Client: The target is a fasciclin domain-containing protein from uncultured Eudoraea sp.

Target sequence: VDDLSLLVDALIQADAGLVEVLSGDGPFTVFAPTNDAFAALLDALGDDYHSLDDFDTHEEKALLAKVLTYHVVAGAAVASNELSDHQELPTAQGESLFAIINHGVDIRDKSGTDANVIAPDNLASNGIVHIIDKVLLPQEVLDILNPPSH

Starting minibinder: MSLAERQARMWAENPEAYERMLRALDELDERYRREGGPGAERRRRTVRRLRRRLVELVEEYRRTGETSLSDEEVAPLVMLNMLVEAAEAAQ

Modelled complex:
């Protein structure tokens, strides 16, 4: 899985904490960011995060697990042609994603920039994987990375 | 049926899927050995632990129809399986 190798690295780095991802019954819908998407995230995080190895404290691994679980919708295997514009997709992390249908399928997270589904409908035995061009970030993670000013 | 039981059954009934997982874990371990760097040995330990869990899960299920591994122990294998199958489907 060459184009998803950083996603796999993130899974291995987080190690624990994935039980919430799969606490419900299947099937699952997974939005899988490309290596370029992960590289862009690491670049945006700046000097402290040059690779996934830099998420090495208990708290940082928990943060990584929160990001990973935001990419999973439990209880449904939703094909791209089954998505409706502005459809809410509750994630295993707890916050929702929204499908945005505009000449293709985009996924809206909390970051202000939508992810494009660049390779939809990759069937797996327990669900569907859609490959996306940006890592999805829940508000919980954004607040930790860029705390609100007062 | 628990996550661990559902996944064990899938691999027991689909030997090709089981072999793909074993191959994927072996390839990942070798990639981490070859690349090295900070944390590589820790990641290799995690991969080897996951491989052991996969084998134990499937062998126990084939022998007894039961699973002793918890859903927490199996969850990373389920996610990895989805990514492995998706990569094959995309070909």
């Amino acid at each position: 899985v060459d184009d998803l190798s950083l996603l796999v690295d993130a899974l291995i780095q987080a190690d624990a904490g994935l039980v919430e991802v799969l606490s419900g019954d299947g099937p699952f819908t997974v939005f899988a960011p490309t290596n370029d998407a992960f590289a862009a995230l690491l670049d945006a995080l700046g000097d402290d995060y040059h690779s996934l190895d830099d998420f090495d404290t208990h708290e940082e691994k928990a943060l990584l697990a929160k990001v990973l679980t935001y990419h999973v919708v439990a209880g449904a295997a939703v094909a791209s042609n089954e998505l409706s514009d502005h459809q809410e997709l509750p994630t295993a992390q707890g916050e929702s994603l929204f499908a945005i249908i505009n000449h293709g399928v985009d996924i809206r997270d909390k970051s202000g920039t939508d992810a494009n589904v660049i390779a939809p409908d990759n069937l797996a035995s327990n669900g569907i994987v859609h490959i996306i061009d940006k890592v999805l970030l829940p508000q919980e993670v954004l607040d930790i990375l860029n705390p609100p000013s007062h | 049926m628990s996550l661990a039981e559902r996944q064990a059954r899938m691999w027991a009934e689909n030997p090709e899927a089981y072999e793909r997982m074993l191959r994927a874990l072996d390839e990942l371990d070798e990639r981490y050995r070859r690349e090295g760097g900070p944390g590589a040995e820790r990641r290799r330990r995690t991969v080897r632990r996951l491989r052991r869990r996969l084998v134990e899960l499937v062998e126990e299920y084939r022998r007894t129809g039961e699973t002793s591994l918890s859903d927490e122990e199996v969850a990373p294998l389920v996610m990895l399986n989805m990514l492995v199958e998706a990569a094959e489907a995309a070909q």

Consultant: All the structures and outcomes here are computed predictions about the interface, not measurements.

Client: The first trial is L3R, in the binder's first helix. How does it fare?

Consultant: It comes out about level with the starting design, which stays in place. Binder L3 rests against target L22, whereas arginine lies against S23 and hydrogen-bonds to the backbone of L22 and G24. A nonpolar contact seems to be traded for polar ones of similar worth.

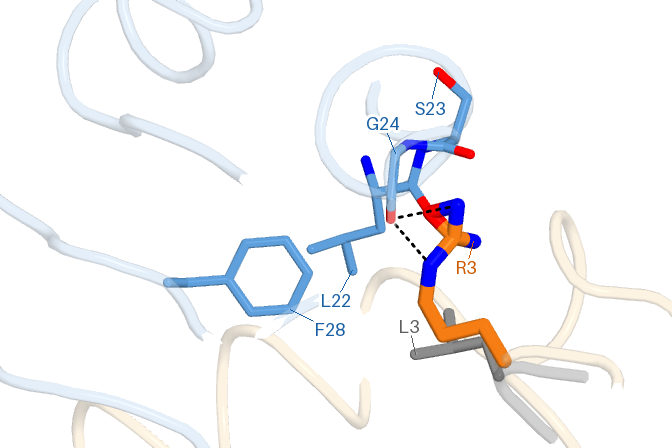
L3R near target L22, S23 and G24, with the old side chain gray, the new one orange and target residues blue. The close-ups each come from a single predicted structure, whose polar contacts are dashed; the discussion ignores those that don't recur across predictions.

Client: What about L3R together with Q7W in helix 1 and N81Y in helix 4?

Consultant: That combination falls behind in the prediction. R3 forms a salt bridge with target D25, but binder R6 loses its own. W7 replaces a hydrogen bond to target N126 with packing, Y81 only grazes S125, and binder L28 and V47 leave target I12. No single edit can be blamed.

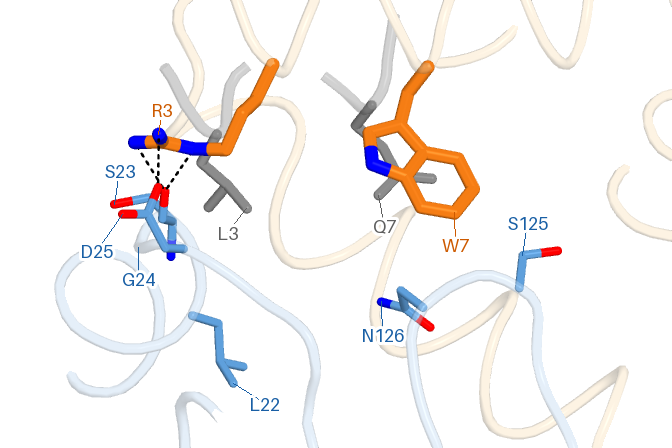
L3R and Q7W, with target S23, G24, D25 and N126.

Client: And P38E, early in helix 3?

Consultant: The prediction is essentially unchanged, so the edit is left out. Proline only brushes target D53, and glutamate finds no lasting partner. Binder E35 ends up near the like-charged D53, with no evident net cost.

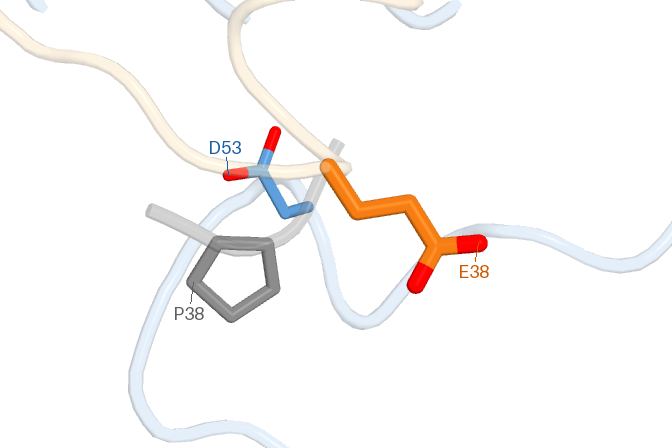
P38E beside target D53.

Client: Does R63E, at the far end of that helix, matter?

Consultant: By the model, binding is about as likely as before. Neither side chain keeps contact with the target, which probably explains why reversing the charge does so little. The starting design remains the best design so far.

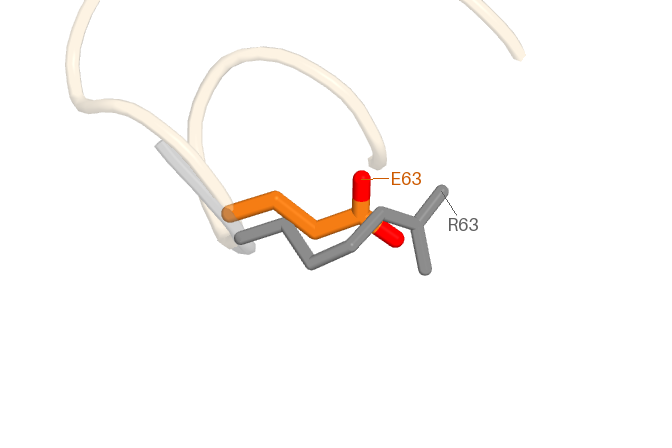
R63E, with no target residue close enough to be drawn.

Client: The next trial combines R42L, R43K and L50P, all in helix 3.

Consultant: It comes out behind in the prediction. L42 removes a positive charge near target K61, but K43 loses the arginine's contact with I12 and salt bridge to D53. Binder L28 and V47 also leave I12, and R31 parts from target D9. Proline may disturb the helix, since it lacks a backbone hydrogen-bond donor, though its effect isn't isolated.

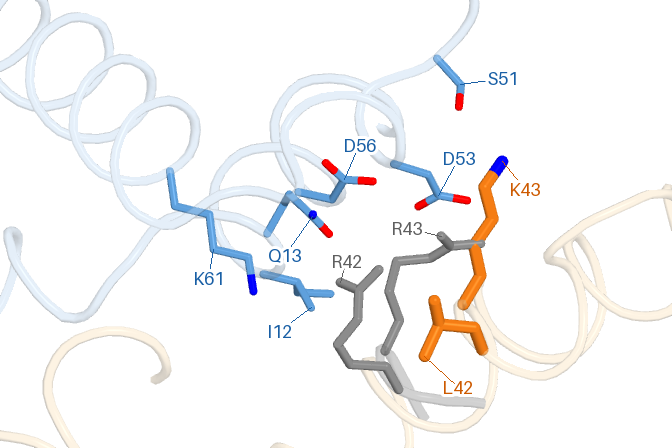
R43K and R42L, with target I12, D53 and K61.

Client: How about Q7W, L50W and M82L, in helices 1, 3 and 4?

Consultant: This one is more likely to bind, by the model, and becomes the best design so far. Where L50 hardly reaches target I12, W50 lies against L11, I12 and D15 and hydrogen-bonds to D15. Tryptophan's broad ring and NH plausibly suit a nonpolar patch with an acidic edge. W7 touches target N126 without the former hydrogen bond, while L82 keeps just V30 and V129 from methionine's wider reach. The three edits carry forward, and the credit belongs to the set.

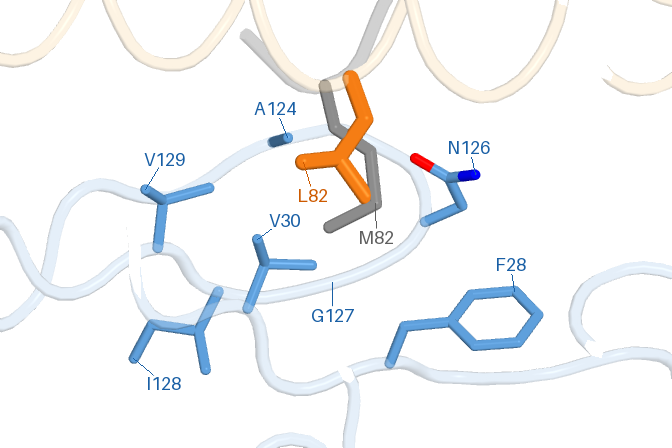
M82L among target F28, V30, A124 and V129.

Client: On that background, what does R31H in helix 2 do?

Consultant: It puts the design behind in the prediction and is dropped. R31 forms a salt bridge with target D9, whereas the shorter, mostly neutral histidine has no stable contact. Binder R43 picks up a bridge to D9, apparently without making good the loss.

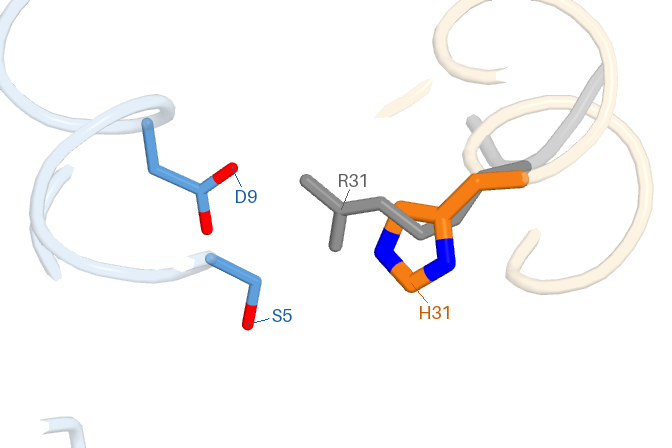
R31H near target S5 and D9.

Client: Next come R49Y in helix 3, A89V in helix 4 and Q91E at the tail.

Consultant: The model makes this design far less likely to bind. Tyrosine gives up R49's salt bridge to target D15, binder R43 and V47 lose target I12, and W50 loses L11. V89 still meets target N122, and position 91 stays free. That suggests the damage lies along helix 3, although the edits aren't tested separately.

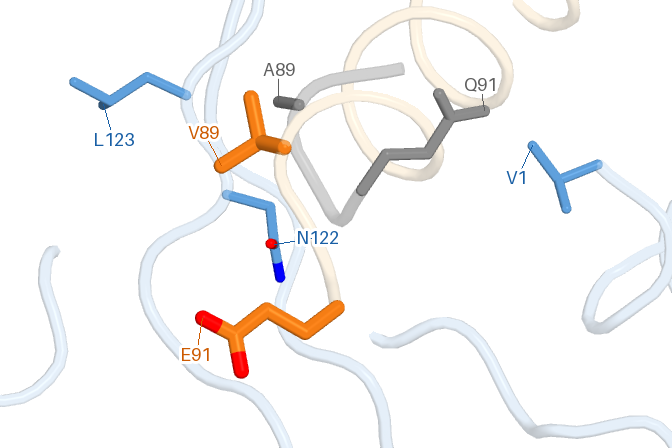
A89V and Q91E, with target V1, N122 and L123.

Client: What happens with E72K, near the start of helix 4?

Consultant: It comes out behind in the prediction. Both side chains touch target V19, but lysine loses glutamate's hydrogen bond to the G17 backbone. Lysine's amine cannot stand in as an acceptor, which may be the reason. Binder R6 also loses its hydrogen bonds to the backbone of target S23 and G24.

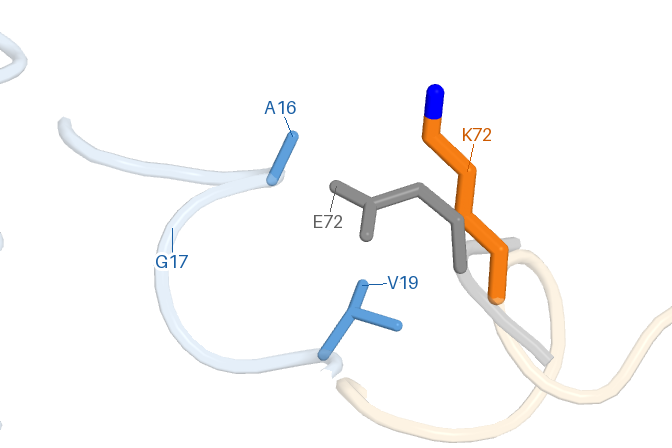
E72K beside target A16, G17 and V19.

Client: And L25F in helix 2, G39A in helix 3 and L69Q in a loop?

Consultant: Together they leave the design less likely to bind, by the model. Positions 25 and 69 have no steady hold on the target before or after. A39 settles against target D53 and binder R43 gains a salt bridge to D9, while V47 loses target I12. These mixed changes don't clearly explain the result.

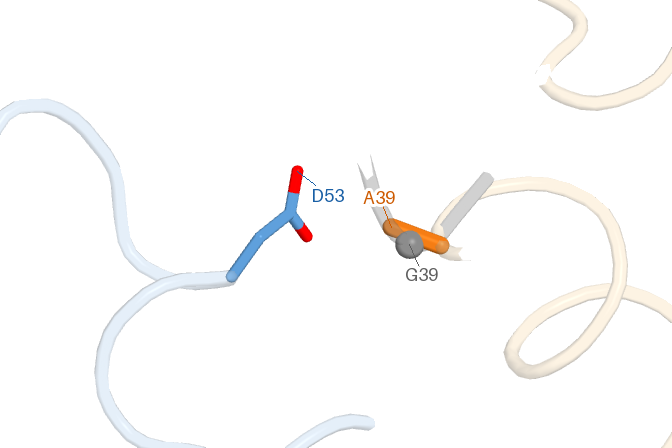
G39A next to target D53.

Client: What of V47Q in helix 3, with L80E and E85D in helix 4?

Consultant: That trial lands far behind in the prediction. Q47 loses valine's contact with target I12, and E80 loses leucine's with V8, only skimming L11. D85 preserves the hydrogen bonds to target S125. The likeliest cause is putting polar groups, which are costly to strip of water, against a nonpolar surface.

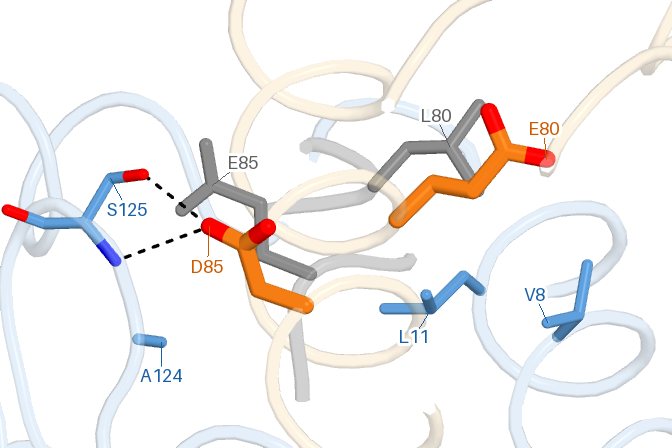
E85D and L80E, with target V8, L11, A124 and S125.

Client: How does Y32V in helix 2 compare?

Consultant: It roughly ties with the best design so far and isn't kept. Y32 hydrogen-bonds to target D9 and leans on D9 and I12, while valine holds neither. The contacts don't explain the tie, but it shows that a visible interaction can be dispensable in the prediction.

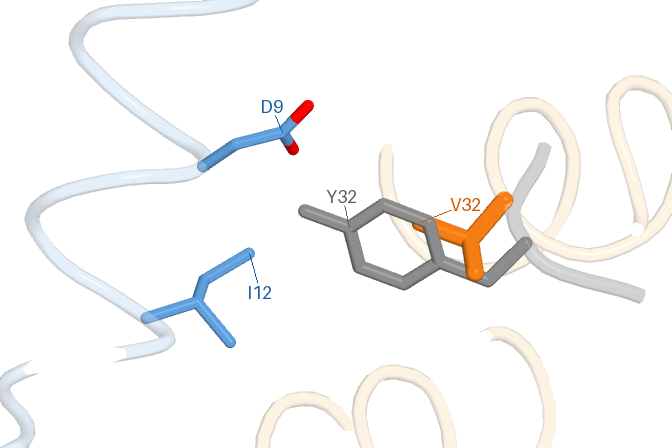
Y32V near target D9 and I12.

Client: And R43K on its own?

Consultant: By the model, it is less likely to bind. Lysine retains both the contact with target I12 and the salt bridge to D53, so the contacts offer no clear reason. Even an edit that preserves charge and partners can carry a cost.

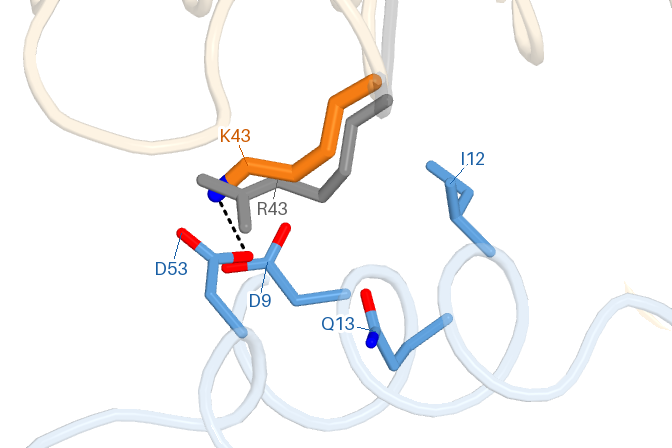
R43K with target D9, I12, Q13 and D53.

Client: What if L3R and G39A come with R43L?

Consultant: The design comes out ahead in the prediction, and all three edits join the best design so far. L43 gives up the salt bridge to target D53 but fits against I12 and Q13, while A39 touches D53. R3 keeps contact with target L22 and hydrogen-bonds to its backbone.

Leucine may suit the nonpolar surface around I12 better than either charged residue. Still, R43L is never tried alone, and the earlier L3R and G39A trials involve different surroundings, so its share is uncertain.

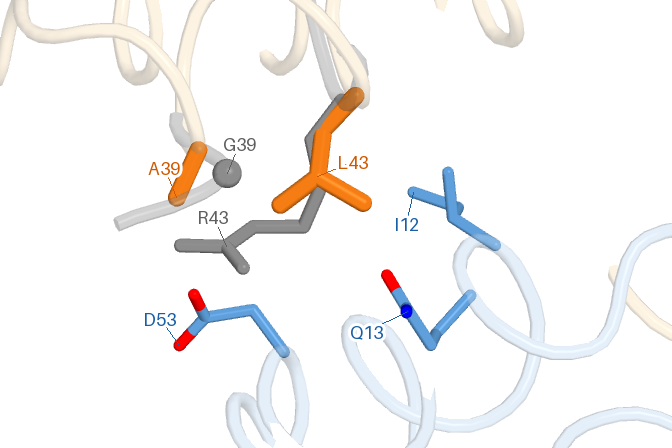
R43L and G39A, with target I12, Q13 and D53.

Client: Staying in helix 3, what does T46S do?

Consultant: It drops the design far behind in the prediction. T46 sits against target I12 and D15, whereas serine scarcely reaches I12. Binder L28 also loses I12, and P76 and M79 lose target L18 and V21, respectively. The edit removes only a methyl group, so that group probably supports a close fit on which other contacts depend.

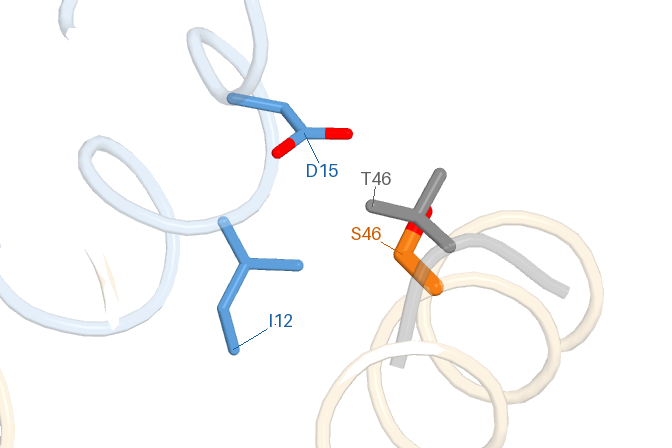
T46S beside target I12 and D15.

Client: Next is R3E, with L83R in helix 4 and Q91H at the tail.

Consultant: Binding is far less likely, by the model. It cannot place this binder reliably, so the new contacts are unknown. Beforehand, L83 touches target L7, R3 engages L22, and Q91 just brushes V1. A charge facing nonpolar L7 is a plausible problem, as is a glutamate near target D25, but both are inferences.

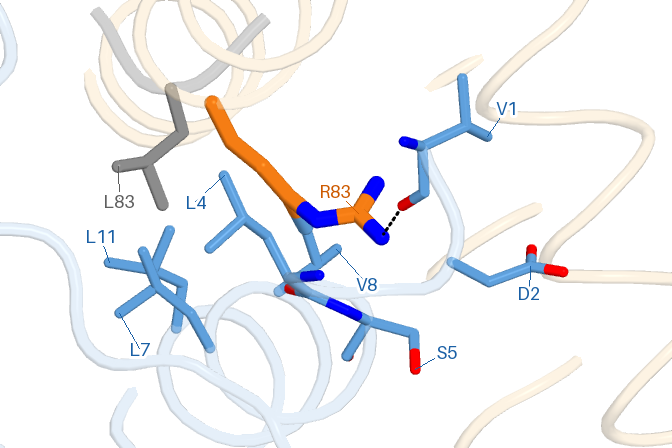
L83R with target L4, L7, V8 and L11.

Client: How about R31T, along with E85Y and A86M in helix 4?

Consultant: These finish far behind in the prediction. T31 hydrogen-bonds to target D2 in place of the salt bridge to D9. Y85 lies against target L123 and A124 but loses the hydrogen bonds to S125. M86 reaches L4, N122 and I131 as well as V129, and the whole binder shifts, with L28 leaving target I12. The larger side chains may push it out of position despite their added contacts.

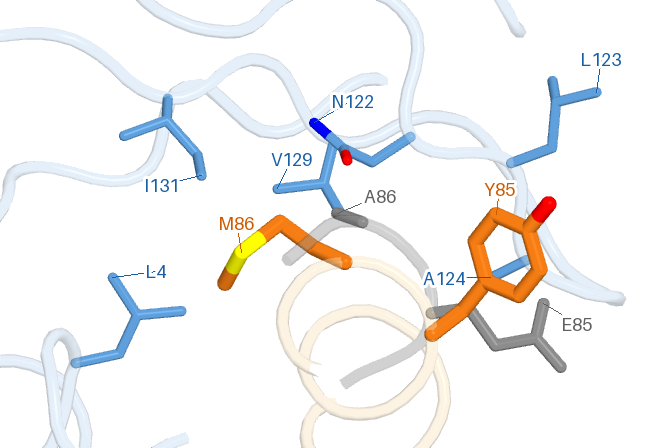
E85Y and A86M near target L4, L123, A124 and V129, with the old binder laid onto the new pose.

Client: And N81Y by itself?

Consultant: It comes out ahead in the prediction and is kept. N81 has no lasting target contact, while tyrosine hydrogen-bonds to S125 and rests against N126. Its longer reach seems to outweigh binder E85's lost hydrogen bond to the S125 backbone. The same tyrosine hardly meets the target in the second trial, so its value probably depends on the rest of the binder.

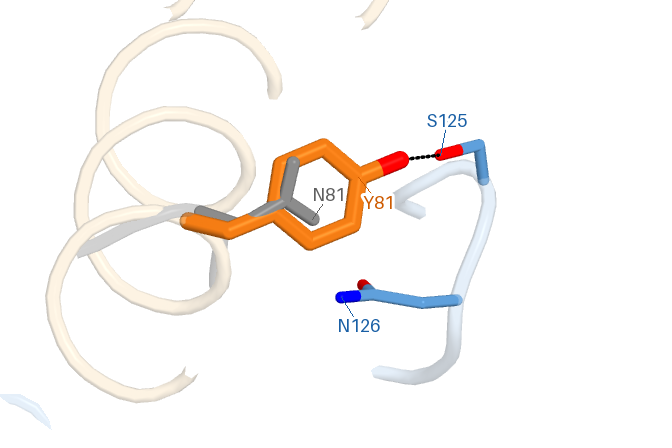
N81Y beside target S125 and N126.

Client: Which design is best overall?

Consultant: The one carrying L3R, Q7W, G39A, R43L, L50W, N81Y and M82L. It is far ahead of the start in the prediction, and its interface is modelled with confidence.

Final sequence: MSRAERWARMWAENPEAYERMLRALDELDERYRREGGPAAERLRRTVRRWRRRLVELVEEYRRTGETSLSDEEVAPLVMLYLLVEAAEAAQ

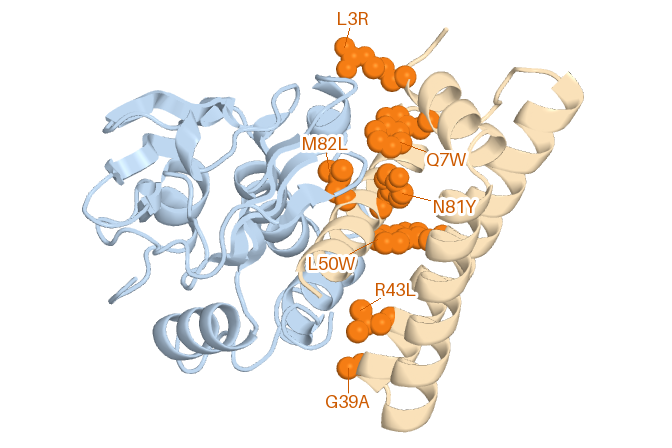
The final complex, with the target pale blue, the binder pale orange and side chains that differ from the start as orange spheres.

Client: So what does this target want from a binder?

Consultant: The predictions favor close, largely nonpolar cover for the target helix bearing L7, V8, L11 and I12. Binder L28, L43, T46, V47 and W50 surround I12, while L80 and L83 cover its neighbors. Threonine at 46 has the clearest single-edit support; L43 and W50 arrive only in combinations. Along helix 4, A75, V78, M79, L82 and A86 extend the nonpolar face across target L18, V21, L22, F28, V30 and V129, though none is tested alone.

Around that core, the predictions favor polar groups with enough reach: arginines at binder positions 31 and 49 for target D9 and D15, glutamate at 72 near target V19, and tyrosine at 81, joined by E85, for target S125. Single edits support the choices at 31, 72 and 81, whereas position 32 tolerates valine and 63 a reversed charge.

They disfavor serine at 46, histidine at 31, and lysine at 43 or 72. Less certainly, because the edits come in groups, they argue against polar or charged residues at 47, 80 and 83, proline at 50, and extra bulk at 85 and 86.